# Fitting a nanobody to a Cytophaga DUF6686 protein

The target was a DUF6686 family protein from Cytophaga: MSEFCSINILCESPNGKIYTCDSCAEKVVFCYKNITQSMCKKYFNKFSKNVFNLNPKAFFKDFPFEKRIHIRTEWNALFYSFTKKEILEIQILLKQADFKLNLFDRYALYLN

The starting binder was a 112-residue nanobody: EVQLVESGGGLVQAGGSLRLSCVASGITLSELFLAWYRQPPGNERDWVATIADEFTFYADSVKGRFTVSRDNAKNTLYLQMNSLEPEDTATYYCWDLNRNIWGQGTLVTVSS

Predicted starting complex, target first:
């Protein structure tokens, strides 16, 4: 039996989109260019924090011959590799998604 | 202390133009990751545009009509808004994505 998942788009950018699915609790789908990764919410928070902690401007100033920053994935042998422009766009996406997800969490914590 | 102050909002007819300013104090503009957000009446804040290092990014809804720019000597971020539509009615905020610091906002009202 096929089920439709109602998609809740958290944010979009020229090359990316982050969304949740109502029937897929605890899942956040990260889309950027040719990457689509379904993440549990715990891992999404860890991934977001790791990307937020990047300083692309300082990185490329300190390593001027590098073209890309490599980001760890859930798999030890797999890295995502992004340019400065791509990291900046992804940081925008993640901040907006984090803001919308944390609005729910903050409201829930307030009731407690 | 880092502070962001928006100005330039007002009432404008559909098809008109406005330029918003966000003046930063307590930190150099080049050290900020600033974005324009807007909050339409009764809705959540949505991303509008970002200038990050040498790159600019725009939400699809404003692309081609709005231009983000900065003047480092004046420590000011600008949002030039052209071809305004009633749907652009909102309180406009500048936001430092890294420090989660918001300005107080400036109201833009676009009438038919």

The site centered on a helical stretch of the target, where hydrophobic L88 and I92 lay among charged and polar K84, K85, E89, Q91 and K95. The nanobody met it with all three binding loops, CDR1, CDR2 and CDR3. Numbering is sequential along each chain and follows no antibody scheme.

The structures and outcomes here were all computed, with no binding measurements behind them. At each step, a script made one or more mutations in the incumbent, the best design so far.

## CDR2 along the helix

Step 1 tried D53Y in CDR2, and predicted recognition of the target deteriorated sharply. The aspartate had formed a salt bridge with target K84, which a neutral tyrosine could not reproduce. The variant could not be placed reliably, so the lost charge pairing was only a plausible explanation.

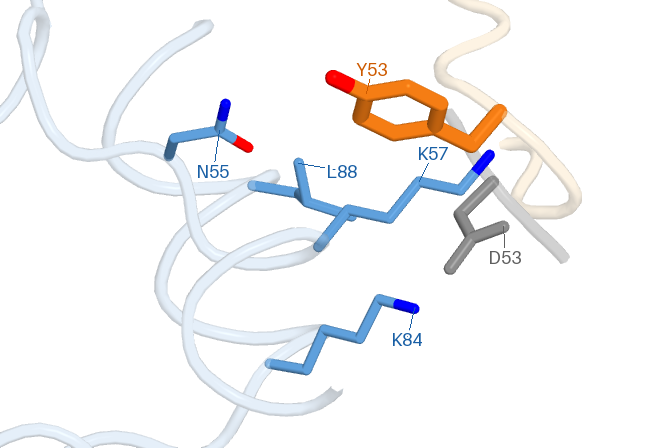
Binder D53Y near target K57, K84 and L88, with the old side chain in gray, the new one in orange and target residues in blue. Only one of the repeated predictions is pictured each time, with dashes for its possible hydrogen bonds; the text goes by what most predictions agree on, which may be fewer bonds.

In step 2, the CDR2 variant F55Y was compared with the incumbent, and its predicted binding was judged equivalent. Both rings rested against target K84, K85 and L88, suggesting that the added hydroxyl was tolerated but offered little. The binder kept F55.

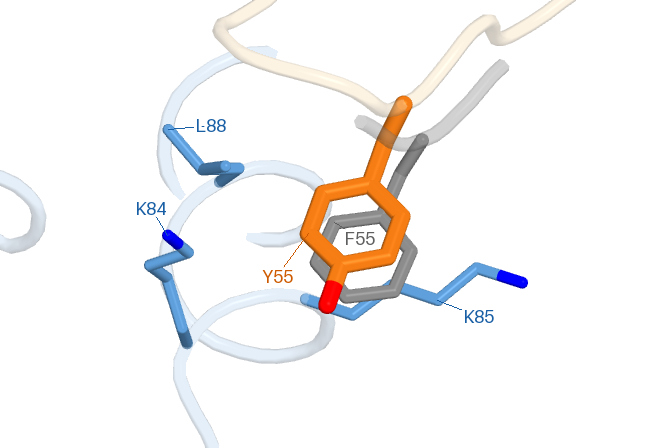
Binder F55Y beside target K84, K85 and L88.

Step 3 tested F57Q, also in CDR2; the computed verdict was strongly detrimental. The phenylalanine had spanned target K85, L88, E89 and I92, whereas the glutamine variant had no dependable pose. A flexible, polar amide was probably a poor cover for that partly hydrophobic surface.

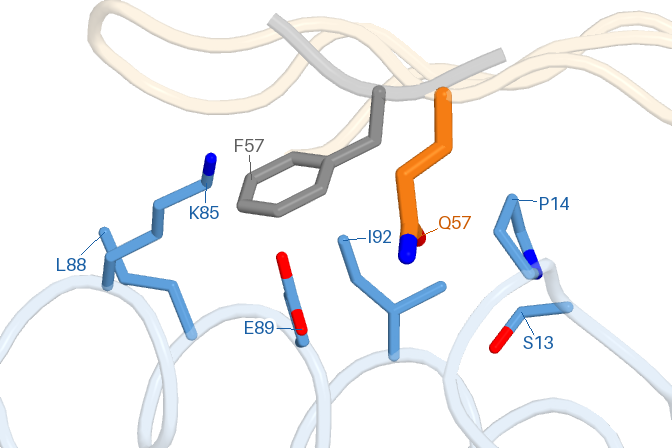
Binder F57Q with target K85, L88, E89 and I92.

After F55L in step 4, the binder was expected to bind far more loosely. The ring had lain against target K84, K85 and L88, and with leucine no convincing complex emerged. Since tyrosine had been tolerated, a broad, flat face seemed to matter more than hydrophobicity alone. The starting design remained the incumbent.

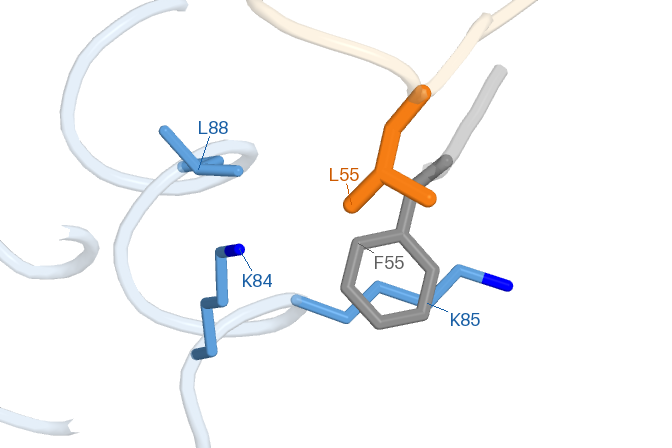
Binder F55L beside target K84, K85 and L88.

## Around target Q91

Step 5 made N98R in CDR3, and predicted recognition improved. The asparagine had only grazed target K95, while the longer arginine formed a hydrogen bond with target Q91. The pose also shifted, and binder F33 gained contact with target F52, so the benefit may have come from both the bond and the new seating. N98R was carried forward.

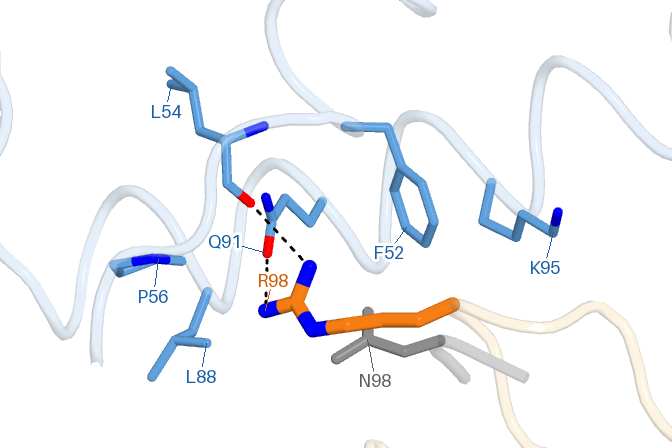
Binder N98R among target F52, L88, Q91 and K95.

In step 6, the CDR1 variant F33E was set against this new incumbent, and its modelled binding was judged worse. The ring had touched target F52, Q91 and I92, but glutamate merely brushed target L88. Binder D53 gained a salt bridge to target K57, while binder D46 lost one to target K100 and binder L97 lost its backbone hydrogen bond to target K95. A charge probably suited this largely nonpolar spot poorly, and F33 stayed.

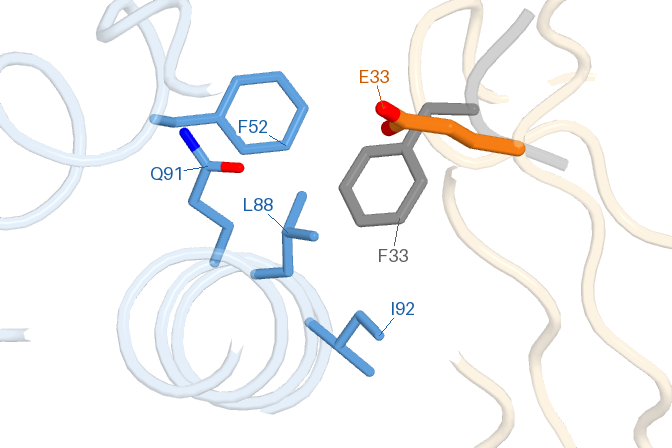
Binder F33E with target F52, L88, Q91 and I92.

## The lysines flanking the hydrophobic patch

Step 7 tested F55Y again, now alongside R98; the computed verdict was inconsequential. Tyrosine once more matched phenylalanine's contacts with target K84, K85 and L88. Lysines have long hydrocarbon stems on which either ring can lie. The incumbent was unchanged.

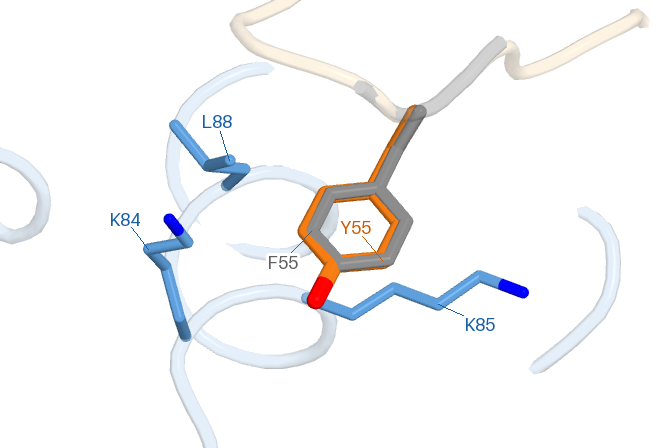
Binder F55Y against target K84, K85 and L88.

After T28P, F55Y and L97M together in step 8, the binder was predicted to bind tighter. Position 28 in CDR1 made no lasting target contact as threonine or proline, and Y55 kept the old ring's partners. In CDR3, M97 retained leucine's packing and backbone hydrogen bond with target K95, but not its contact with target F52.

These contacts did not explain the gain. F55Y alone had been neutral, which pointed to the other mutations or to the combination. All three were carried forward.

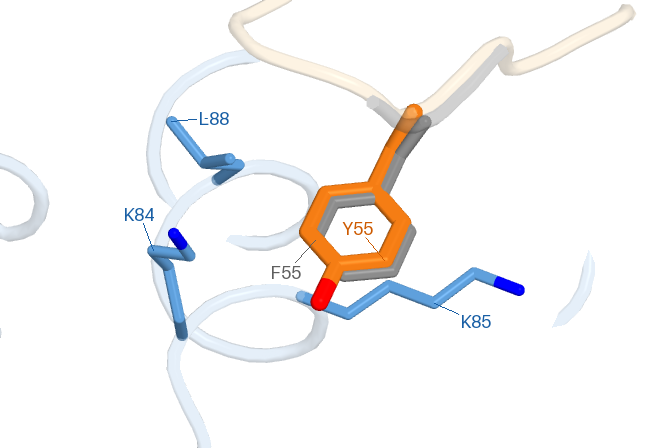
Binder F55Y, one of this step's mutations, with target K84, K85 and L88.

Step 9 introduced W95F in CDR3, and predicted recognition improved. Both side chains packed against target K95 and F99. Elsewhere, binder framework residue Y37 gained contact with target F99, while binder F33 left target F52 and binder D46 lost its salt bridge to target K100. The smaller ring may have let the framework settle closer to target F99. This variant became the incumbent.

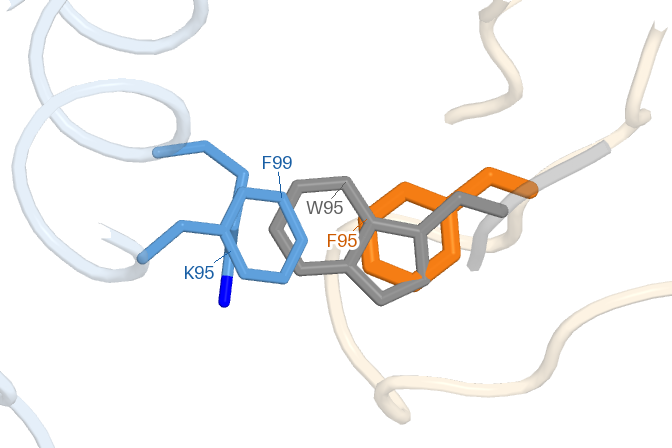
Binder W95F beside target K95 and F99.

In step 10, the CDR2 variant E54Y was compared with it, and predicted binding was judged far worse. The glutamate had formed a salt bridge with target K84, and the variant gave no trustworthy pose. Together with D53Y, this suggested that the lysine favored both acidic partners, although tyrosine's bulk could also have been at fault. E54 stayed.

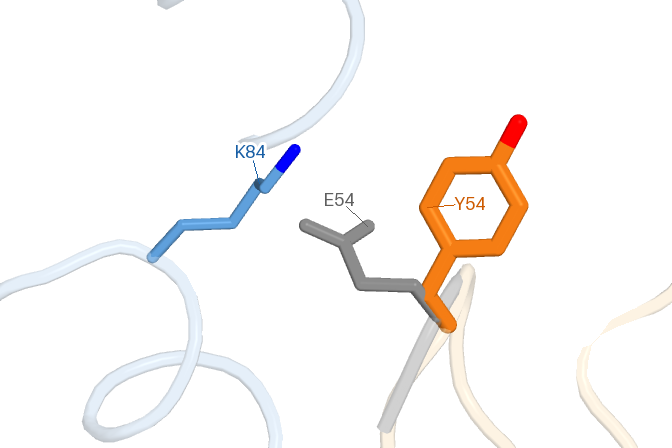
Binder E54Y, laid onto the earlier design's pose, near target K84.

## CDR3 and its neighbors near target F52

Step 11 tested M97I; the computed verdict was neutral. Methionine had touched target I92 and K95 and made a backbone hydrogen bond to the latter. Isoleucine touched target F52 and K95 without that bond, while binder S30 gained a backbone hydrogen bond to target K57. The exchanges apparently balanced out, and M97 was kept.

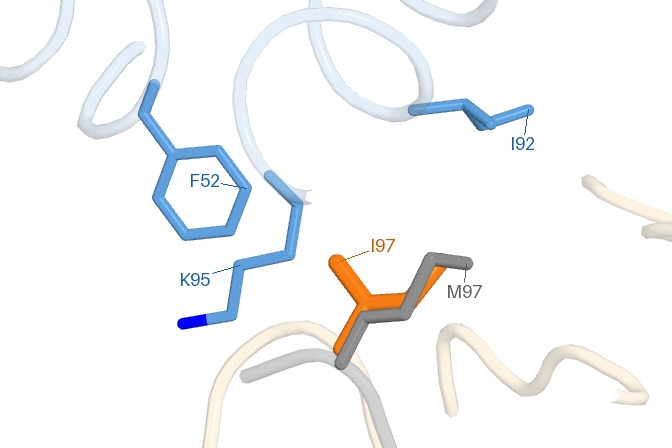
Binder M97I with target F52, I92 and K95.

After R98P in step 12, the binder was expected to bind more loosely. In the incumbent, arginine lay against target F52 and hydrogen-bonded to both its backbone and target Q91. Proline, with neither the reach nor the hydrogen-bond donors, made no stable contact. A salt bridge from binder D46 to target K100 and a contact from binder D53 to target K57 appeared, but evidently did not compensate. R98 stayed.

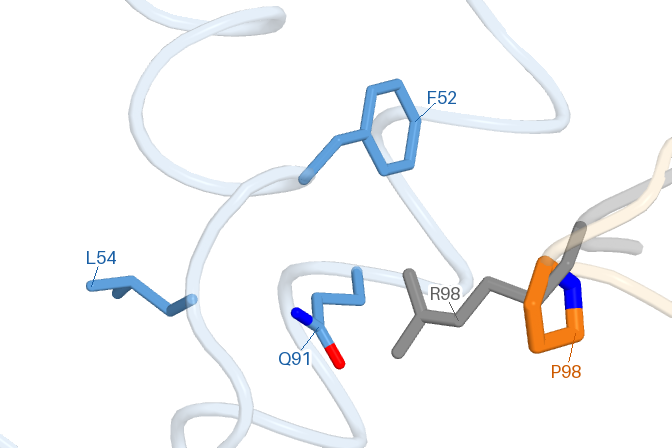
Binder R98P near target F52, L54 and Q91.

Step 13 combined F33Y in CDR1, T50I in CDR2 and R98L in CDR3, and predicted recognition deteriorated sharply. Binder position 33 gave up target Q91 and I92 for target K57 and L88, hydrogen-bonding to the lysine's backbone. I50 touched target I92 as threonine had. L98 lost arginine's hydrogen bonds and only skimmed target F52 and L54, and binder W47 parted from target P14. Losing arginine plausibly contributed, but no single mutation could be blamed. None was kept.

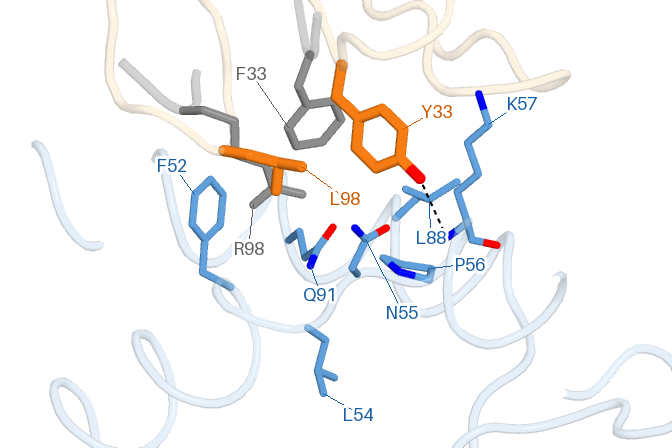
Binder F33Y and R98L among target F52, L54, K57, L88 and Q91.

## The rings over target L88

In step 14, the Y55D variant was weighed against the incumbent, and its modelled binding was judged worse. An acid beside two lysines might look attractive, yet aspartate kept only target K85 of the ring's partners, losing K84 and L88. Binder E54 also lost its salt bridge to target K84 and binder F33 left target I92, though binder D53 paired with target K57. Charge seemed no substitute for aromatic surface, and Y55 stayed.

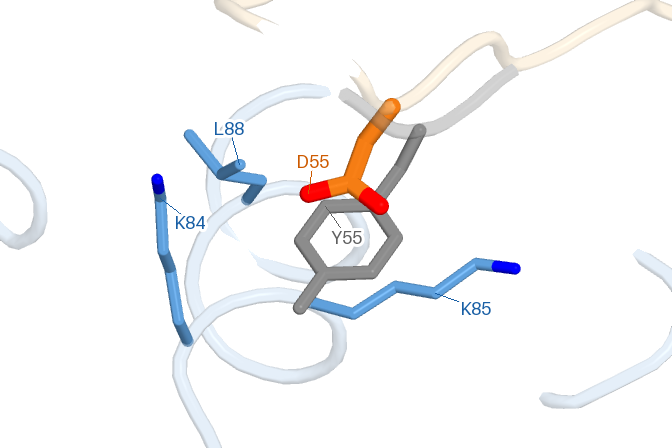
Binder Y55D beside target K84, K85 and L88.

Step 15 tested F57Q on the current incumbent; the computed verdict was strongly detrimental. Phenylalanine's broad contact with target K85, L88, E89 and I92 gave way to glancing touches on target S13, P14 and I92. Binder Y55 left target K84 and picked up target E89 and I92, as though sliding into the vacancy, while binder Y37 and W47 lost target F99 and P14, respectively. The ring at 57 appeared to keep the wider interface in register, and it was retained.

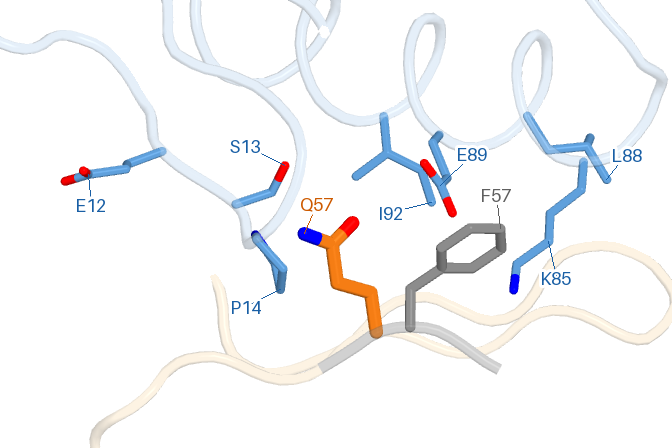
Binder F57Q with target S13, P14, K85, L88, E89 and I92.

## The charged rim by target K95

After N100D in CDR3 at step 16, the binder was predicted to bind much as before. Asparagine's hydrogen bond to target K95 was replaced by salt bridges to target K95 and R106, but the new acid also sat close to target D98. That repulsion, along with the cost of stripping water from a charge, may have canceled the gain. The binder kept N100.

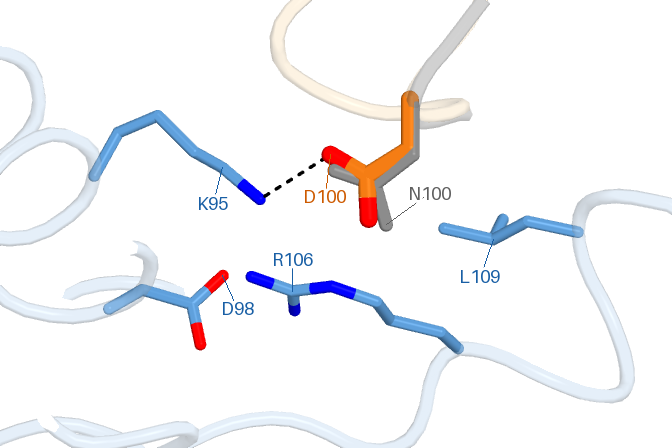
Binder N100D among target K95, D98 and R106.

## CDR2 at the center of the site

Step 17 made Y55G, and predicted recognition deteriorated greatly. With no side chain, glycine kept none of the ring's contacts with target K84, K85 and L88. Binder F33 traded target Q91 and I92 for target F52, and binder Y37 left target F99. New salt bridges to target K57 and K100 did not rescue the design. Lost packing, perhaps with a floppier loop, was the likely cause, and the mutation was dropped.

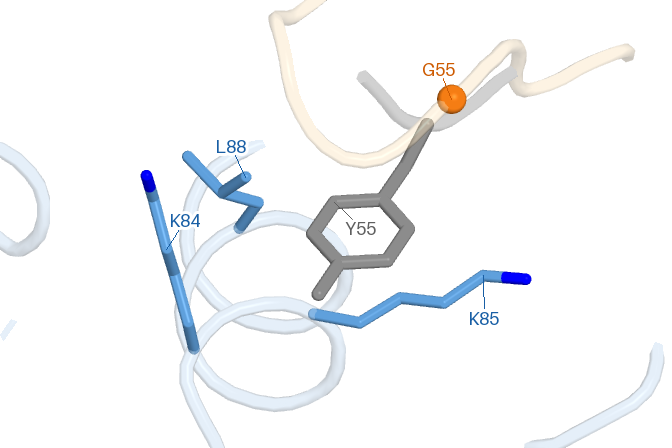
Binder Y55G beside target K84, K85 and L88.

In step 18, the T50W variant was compared with the incumbent, and its predicted binding was judged far worse. Threonine had touched target I92, and tryptophan reached target L88 as well. However, binder F57 lost target L88 and binder W47 lost target P14, even as new contacts formed with target K57 and Q96. The large ring probably crowded neighbors that were already well placed. T50 stayed.

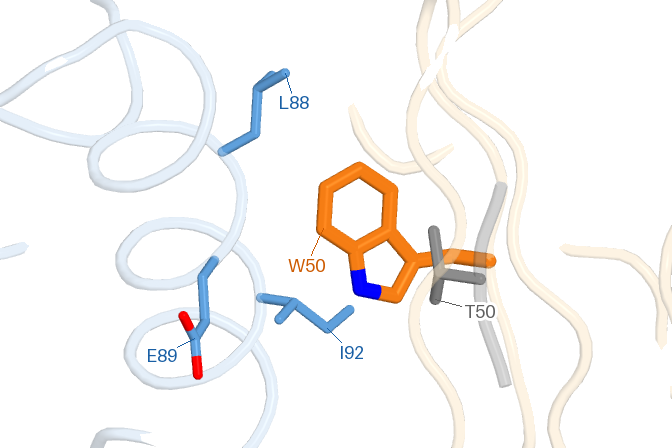
Binder T50W with target L88, E89 and I92.

## The whole interface

The best design overall was the incumbent from step 9: EVQLVESGGGLVQAGGSLRLSCVASGIPLSELFLAWYRQPPGNERDWVATIADEYTFYADSVKGRFTVSRDNAKNTLYLQMNSLEPEDTATYYCFDMRRNIWGQGTLVTVSS

It carried T28P, F55Y, W95F, L97M and N98R. Its predicted binding was far better than that of the starting design, and its interface was modelled with confidence.

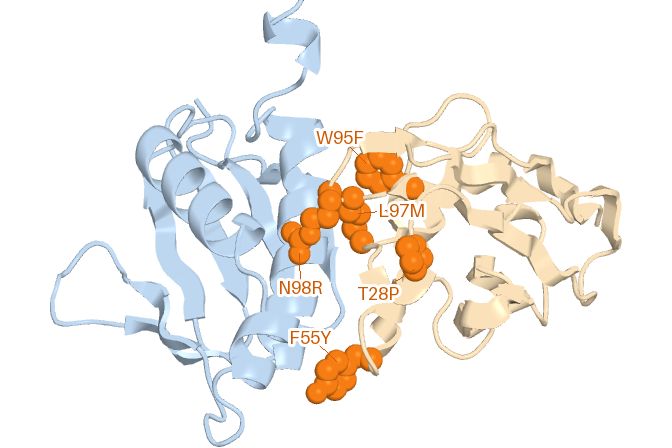
The final complex, with the target in pale blue, the binder in pale orange and side chains that differ from the start as orange spheres.

## What this target wants from a binder

The predictions favored aromatic rings at binder positions 55 and 57, covering target L88, I92 and the nearby lysines. Phenylalanine and tyrosine served equally at 55, where leucine, aspartate and glycine all fell short. Phenylalanine was preferred to glutamine at 57 and to glutamate at 33. Beside this core, the predictions favored acids at binder 53 and 54, both paired with target K84.

In CDR3, they favored arginine at 98, reaching target Q91 and the backbone of target F52, and phenylalanine over tryptophan at 95, against target K95 and F99. Binder position 97 accepted methionine or isoleucine, and 100 accepted asparagine or aspartate. Binder framework residues Y37, E44, W47 and W102 completed the modelled interface but were never varied.

The changes to avoid, by these predictions, were removing the CDR2 rings, swapping either CDR2 acid for tyrosine, giving up the arginine at 98, and putting a side chain as bulky as tryptophan in place of the small threonine at 50.